Scientist: A glutamate on one strand of our target, a DUF961 domain-containing protein from Bacillota, faces two arginines of a nanobody. Numbering runs sequentially along each chain, not by an antibody scheme.

The target is: MALKNLNFFLSFNAPLFLARKELRFVSASRWSEKGENGSETEKGVKVALLIFLDDSDYPNDKTNLGEQLIVKVPYASLDDFKDFLPMKTVCELINIEKAVVYGEYRNQLSLTASVIKAEDSIEL

The starting nanobody is: EVQLVESGGGLVQPGRSLTLSCAASGFTLPITRMGWYRQAPGKQRELVAAIRLGFIKYADSVKGRFTISRDNAKNSIYLQMNSLRPEDTALYYCAAYILALGKSYWGQGTQVTVSS

Colleague: That is the target's Glu92. Every structure and binding outcome here is computed rather than measured.

Scientist: The binder's Tyr97, in CDR3, rests against target Leu124. Does Tyr97→Leu hurt or help binding?

Colleague: It is predicted to hurt. The variant has no dependable pose, so I can only infer that leucine replaces the broad ring poorly in this setting.

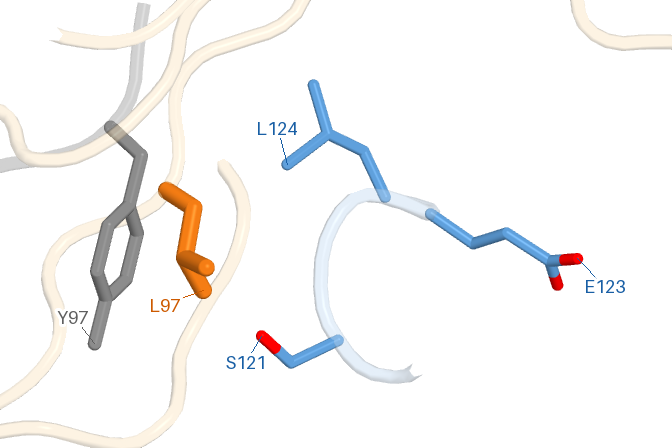
Tyr97→Leu near target Glu123 and Leu124, with the old side chain gray, the new one orange and target residues blue. These views use one predicted model apiece and draw its polar contacts as dashes; the text counts only contacts that most of the models share.

Scientist: Does Tyr97→Arg, at that same contact, tighten or loosen the modelled complex?

Colleague: It loosens it, leaving the placement uncertain. A charged group may be a poor partner for the nonpolar Leu124.

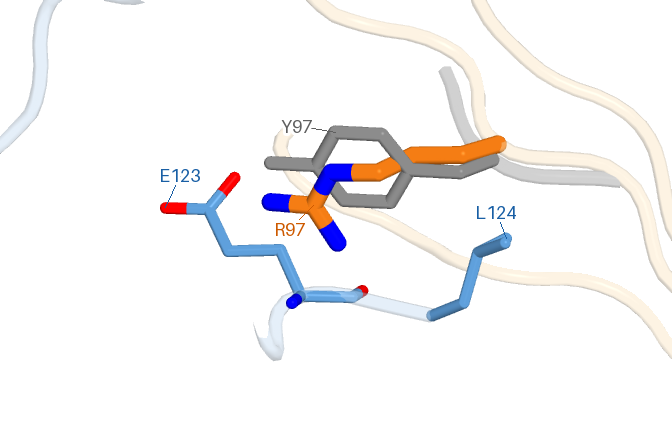
Tyr97→Arg laid onto the earlier pose, beside target Glu123 and Leu124.

Scientist: Binder Phe55 lies against target Ala118 and Glu119, and binder Ala100 against target Leu16. With Phe55→Arg/Ala100→Asp, gain, loss or no real change?

Colleague: A predicted loss, without a reliable structure. Both swaps put charge where nonpolar side chains packed, and either could be responsible.

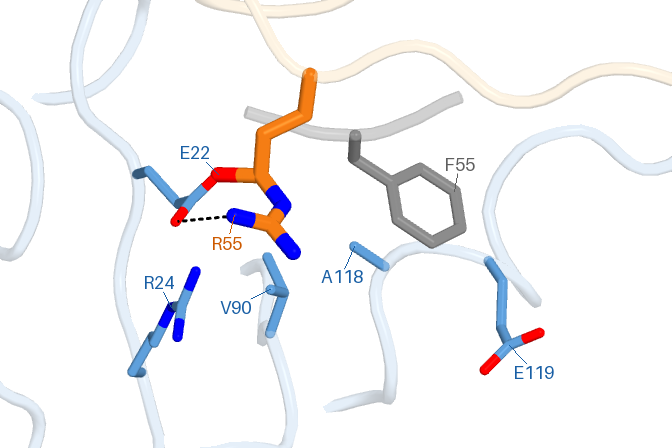
Phe55→Arg near target Glu22, Ala118 and Glu119.

Scientist: In CDR1, Arg33 forms a salt bridge with target Glu92 and touches Leu124. What would Arg33→Leu/Ala100→Tyr do to engagement?

Colleague: Weaker engagement is expected, with the new contacts unresolved. Leucine cannot keep the salt bridge, though tyrosine might also crowd target Leu16.

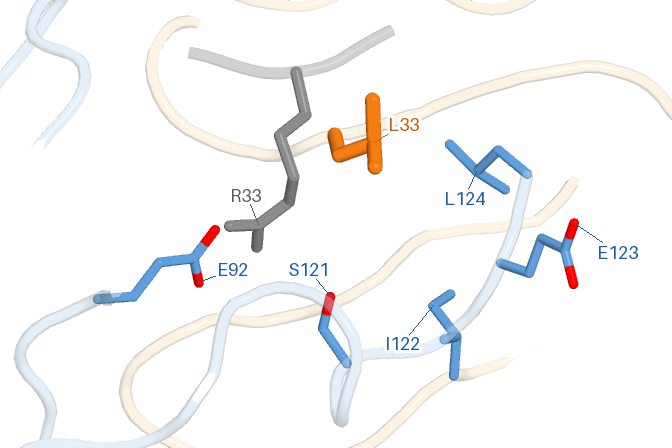
Arg33→Leu near target Glu92, Ile122 and Leu124.

Scientist: Pro30, also in CDR1, meets target Leu16 and Arg20. Is Pro30→Ser beneficial, detrimental or neutral?

Colleague: Detrimental in the prediction, and no clear pose emerges. This design may rely on proline's ring for packing or loop shape.

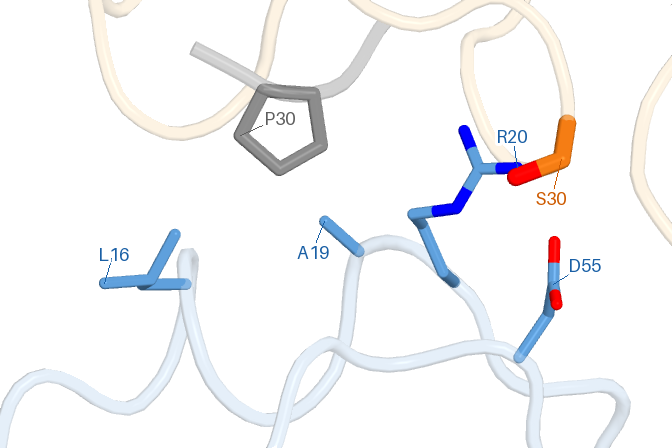
Pro30→Ser laid onto the earlier pose, near target Leu16, Ala19 and Arg20.

Scientist: Back at the salt bridge to Glu92, does Arg33→Met alone hurt or help?

Colleague: It hurts predicted binding. The geometry is uncertain, but methionine is long and uncharged, which suggests that arginine's charge matters.

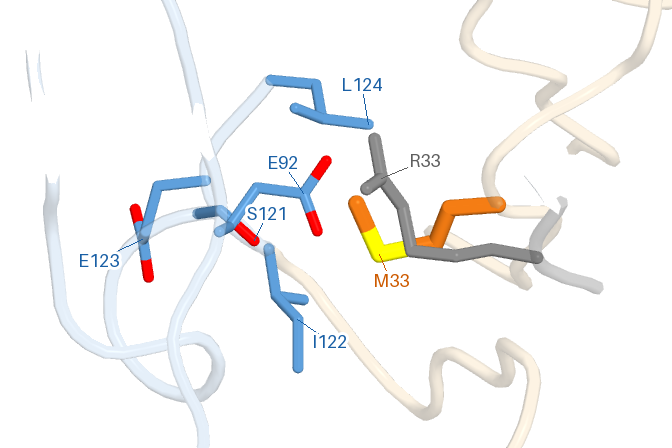
Arg33→Met near target Glu92 and Leu124.

Scientist: Binder Lys57 touches target Glu119 and hydrogen-bonds to its backbone. Does Pro30→Gly/Lys57→His tighten or loosen the complex?

Colleague: The modelled complex loosens and has no settled arrangement. Glycine may make CDR1 too flexible, or histidine may fall short of that backbone.

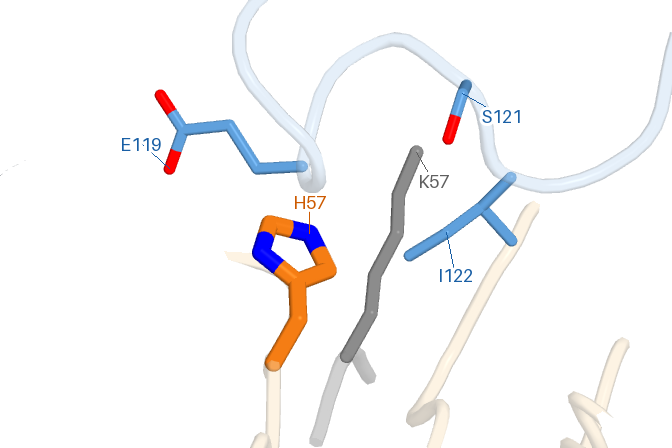
Lys57→His near target Glu119, Ser121 and Ile122.

Scientist: In CDR2, Ala50 grazes target Leu124, while Arg52 pairs with target Glu92 and hydrogen-bonds to the backbone of Lys21. Gain, loss or no change from Ala50→Asp/Arg52→Phe?

Colleague: A computed loss, with no trustworthy pose. Phenylalanine can make neither polar contact, and aspartate may be repelled by this acidic patch.

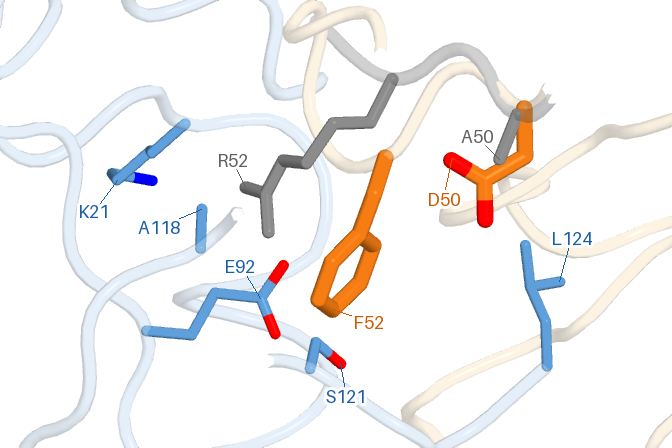
Ala50→Asp/Arg52→Phe laid onto the earlier pose, near target Lys21, Glu92 and Leu124.

Scientist: In CDR3, Leu99 sits against target Pro15 and Leu18, and Ser104 just brushes target Leu124. What follows from Leu99→Met/Ser104→Tyr?

Colleague: Engagement is predicted to stay about the same, so the starting design remains the current lead. Methionine may stand in for leucine, but the pose is too uncertain to tell.

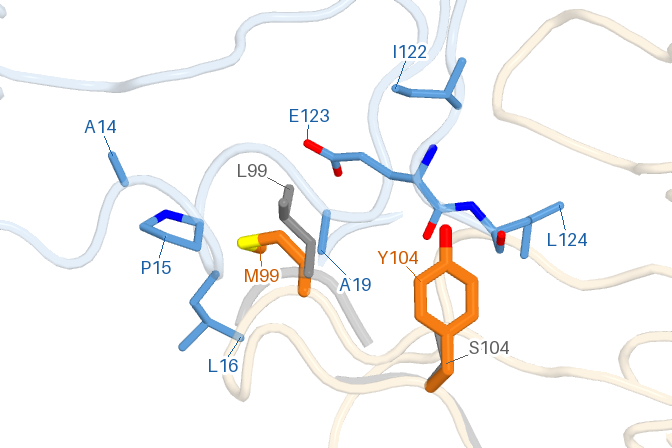
Leu99→Met/Ser104→Tyr laid onto the earlier pose, near target Pro15 and Leu124.

Scientist: The binder's Leu53 nestles among the target's Arg20, Lys21, Leu53 and Asp55. How would you label Leu53→Gln/Ala100→Phe?

Colleague: Detrimental, as modelled, with the contacts undetermined. Polar glutamine may pack less well there, or phenylalanine may be too bulky for alanine's place.

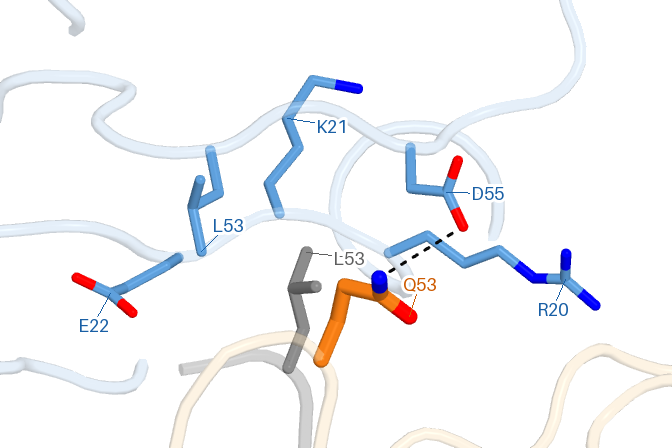
Binder Leu53→Gln among target Arg20, Lys21, Leu53 and Asp55.

Scientist: Binder Ile31 has no steady target contact, whereas Leu99 has target Pro15 and Leu18. Does Ile31→Leu/Leu99→Ile hurt or help?

Colleague: It is expected to hurt, and the binder cannot be placed reliably. Both swaps change only branching, so shape presumably matters at one position or both.

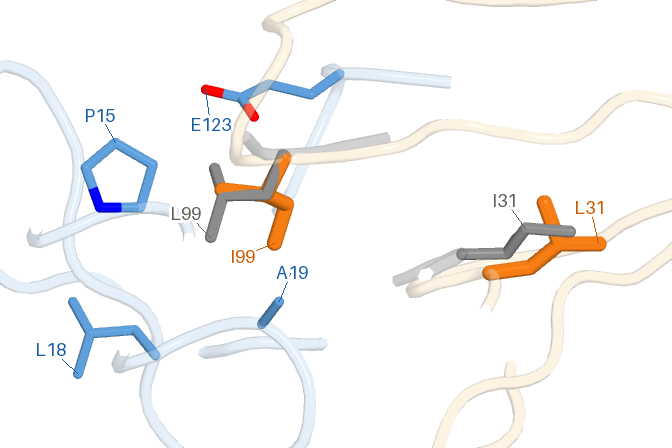
Ile31→Leu/Leu99→Ile laid onto the earlier pose, near target Pro15, Leu18 and Ala19.

Scientist: Gly54 in CDR2 hardly reaches target Glu22 and Leu53. Does Gly54→Trp tighten or loosen things?

Colleague: It loosens the computed complex, whose geometry is unclear. The large ring may not fit, or the loop may need glycine's backbone freedom.

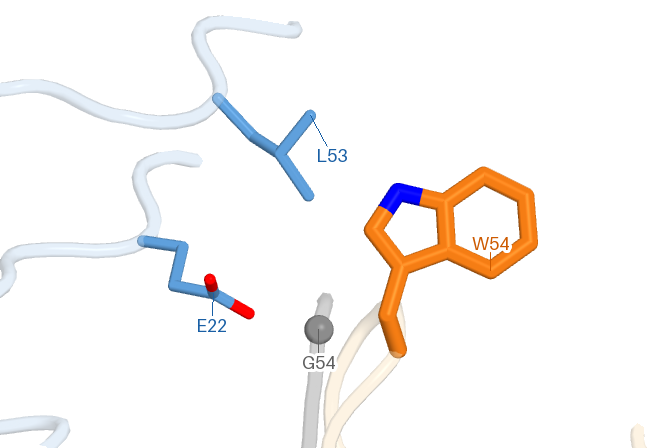
Gly54→Trp near target Glu22 and Leu53.

Scientist: Say we put Leu99→Asn/Ala100→Val where CDR3 meets target Pro15, Leu16 and Leu18. Gain, loss or no real change?

Colleague: A predicted loss, lacking a firm pose. Asparagine may suit that nonpolar patch poorly, though valine's share cannot be separated out.

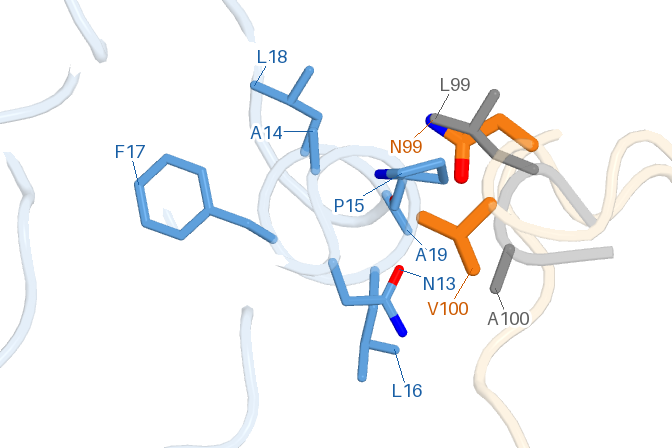
Leu99→Asn/Ala100→Val laid onto the earlier pose, near target Pro15, Leu16 and Leu18.

Scientist: Leu29 in CDR1 makes no consistent target contact, and binder Tyr97 leans on target Leu124. What do you expect of Leu29→Asp/Tyr97→Leu?

Colleague: Far stronger predicted engagement, and this becomes the current lead. The pose shifts, with Leu97 against target Ile122 and Leu124. Binder Pro30 trades target Arg20 for Pro15 and Ala19, and binder Arg33 gains a hydrogen bond to the backbone of target Ala118. Binder Tyr37 leaves target Leu124, and the two chains' Leu53 residues separate.

Tyr97→Leu alone fared worse, so Asp29 makes the difference when Leu97 is present. Yet it has no steady target contact either, so its contacts don't explain the gain. It may reshape CDR1.

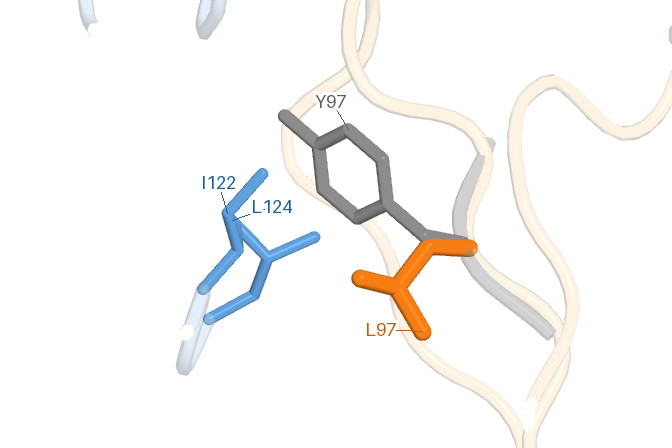
Tyr97→Leu beside target Ile122 and Leu124, with the old binder laid onto the new pose.

Scientist: In this lead, binder Arg52 still holds target Glu92 and Lys21, and binder Phe55 covers target Ala118 and Glu119. Does Arg52→Val/Phe55→Asn hurt or help?

Colleague: It hurts predicted binding badly, and no convincing pose remains. Losing a salt bridge, a hydrogen bond and aromatic packing together is the likely cause, though neither swap can be singled out.

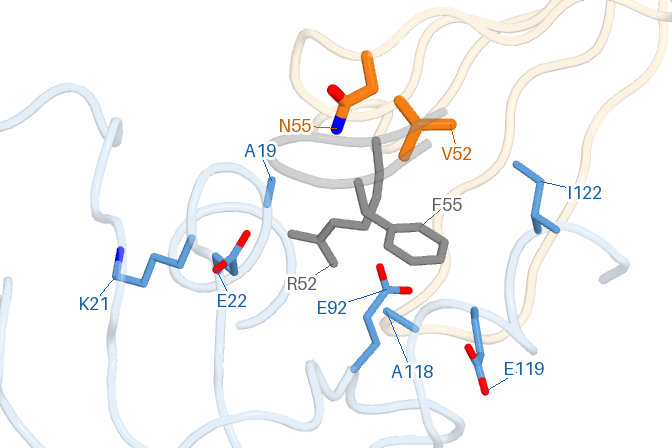
Arg52→Val/Phe55→Asn near target Lys21, Glu92, Ala118 and Glu119.

Scientist: Binder Pro30 now lies along the target's helical Pro15, Leu16 and Ala19. Does Pro30→Ser tighten or loosen this complex?

Colleague: It tightens the modelled complex and is carried into the current lead. Ser30 touches only Pro15, but binder Leu53 regains target Leu53, and the backbone of binder Gly102 hydrogen-bonds to target Asn95. Binder Lys57, Leu97 and Ala100 lose their packing against target Glu119, Ile122 and Ile96, respectively.

The same swap set the starting design back. Perhaps a smaller, more flexible residue lets the loops settle only once the pose has shifted.

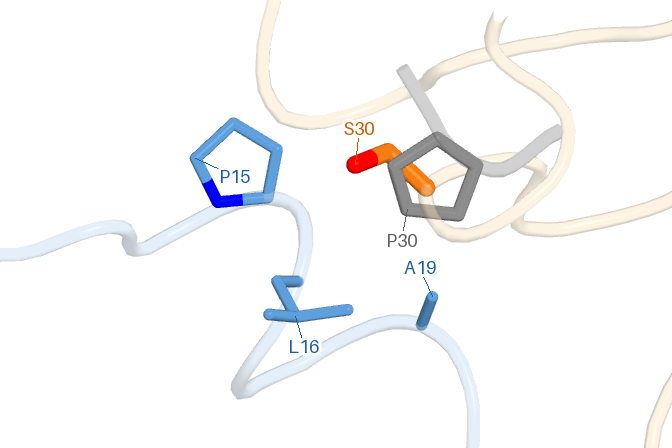
Pro30→Ser near target Pro15, Leu16 and Ala19.

Scientist: Binder Arg52 links target Glu92 and the Lys21 backbone. Is Arg52→Lys beneficial, detrimental or neutral?

Colleague: Detrimental by prediction, so arginine stays. Lysine keeps the salt bridge and packing with Glu92 but loses the hydrogen bond to Lys21, and binder Leu99 slips off target Ile122. Arginine's forked tip probably serves both partners in a way that lysine's single amine cannot.

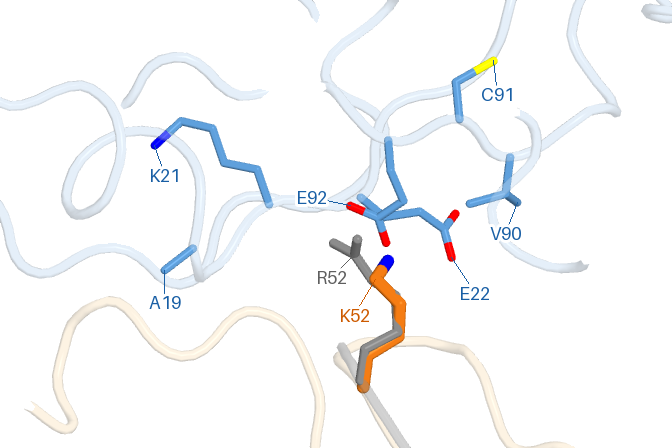
Arg52→Lys near target Lys21 and Glu92.

Scientist: Which design comes out best overall?

Colleague: The one carrying Leu29→Asp/Pro30→Ser/Tyr97→Leu, which has a confidently modelled interface and is predicted to bind far better than the start. Its sequence is: EVQLVESGGGLVQPGRSLTLSCAASGFTDSITRMGWYRQAPGKQRELVAAIRLGFIKYADSVKGRFTISRDNAKNSIYLQMNSLRPEDTALYYCAALILALGKSYWGQGTQVTVSS

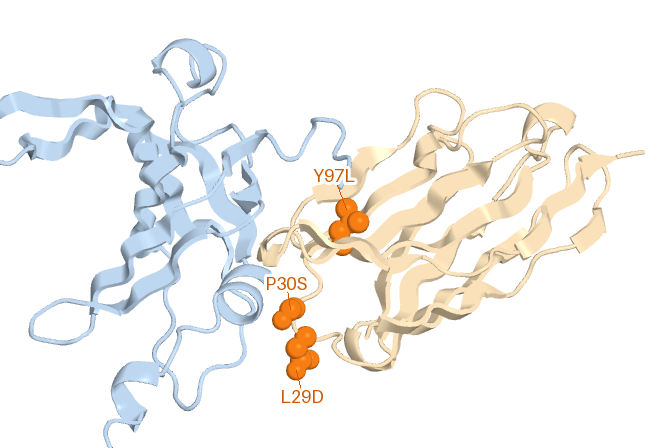
The whole final complex, with the target pale blue, the binder pale orange and the side chains of Leu29→Asp/Pro30→Ser/Tyr97→Leu as orange spheres.

Scientist: So what does this target want from a binder?

Colleague: The predictions favor arginines at binder positions 33 and 52, each pairing with target Glu92 while hydrogen-bonding to the target's backbone. Nearby, they favor keeping nonpolar Leu53 and Phe55 for packing and Lys57 for reaching the backbone of target Glu119, although those three change only in paired swaps.

In CDR3, the favored design uses Leu97 against target Leu124, and Leu99 against target Glu92, Ile94, Ile122 and Leu124. Binder Ala100 and Leu101 cover target Pro15, while the loop's backbone hydrogen-bonds to target Asn95 and Ile96.

Context matters too: binder Leu97 is favored alongside Asp29, and Ser30 once both are present. The predictions argue against replacing either arginine, even with lysine at 52, and against putting bulk at 54 or arginine at 97. They also favor leaving position 100 small, since every paired swap that enlarges it fares worse.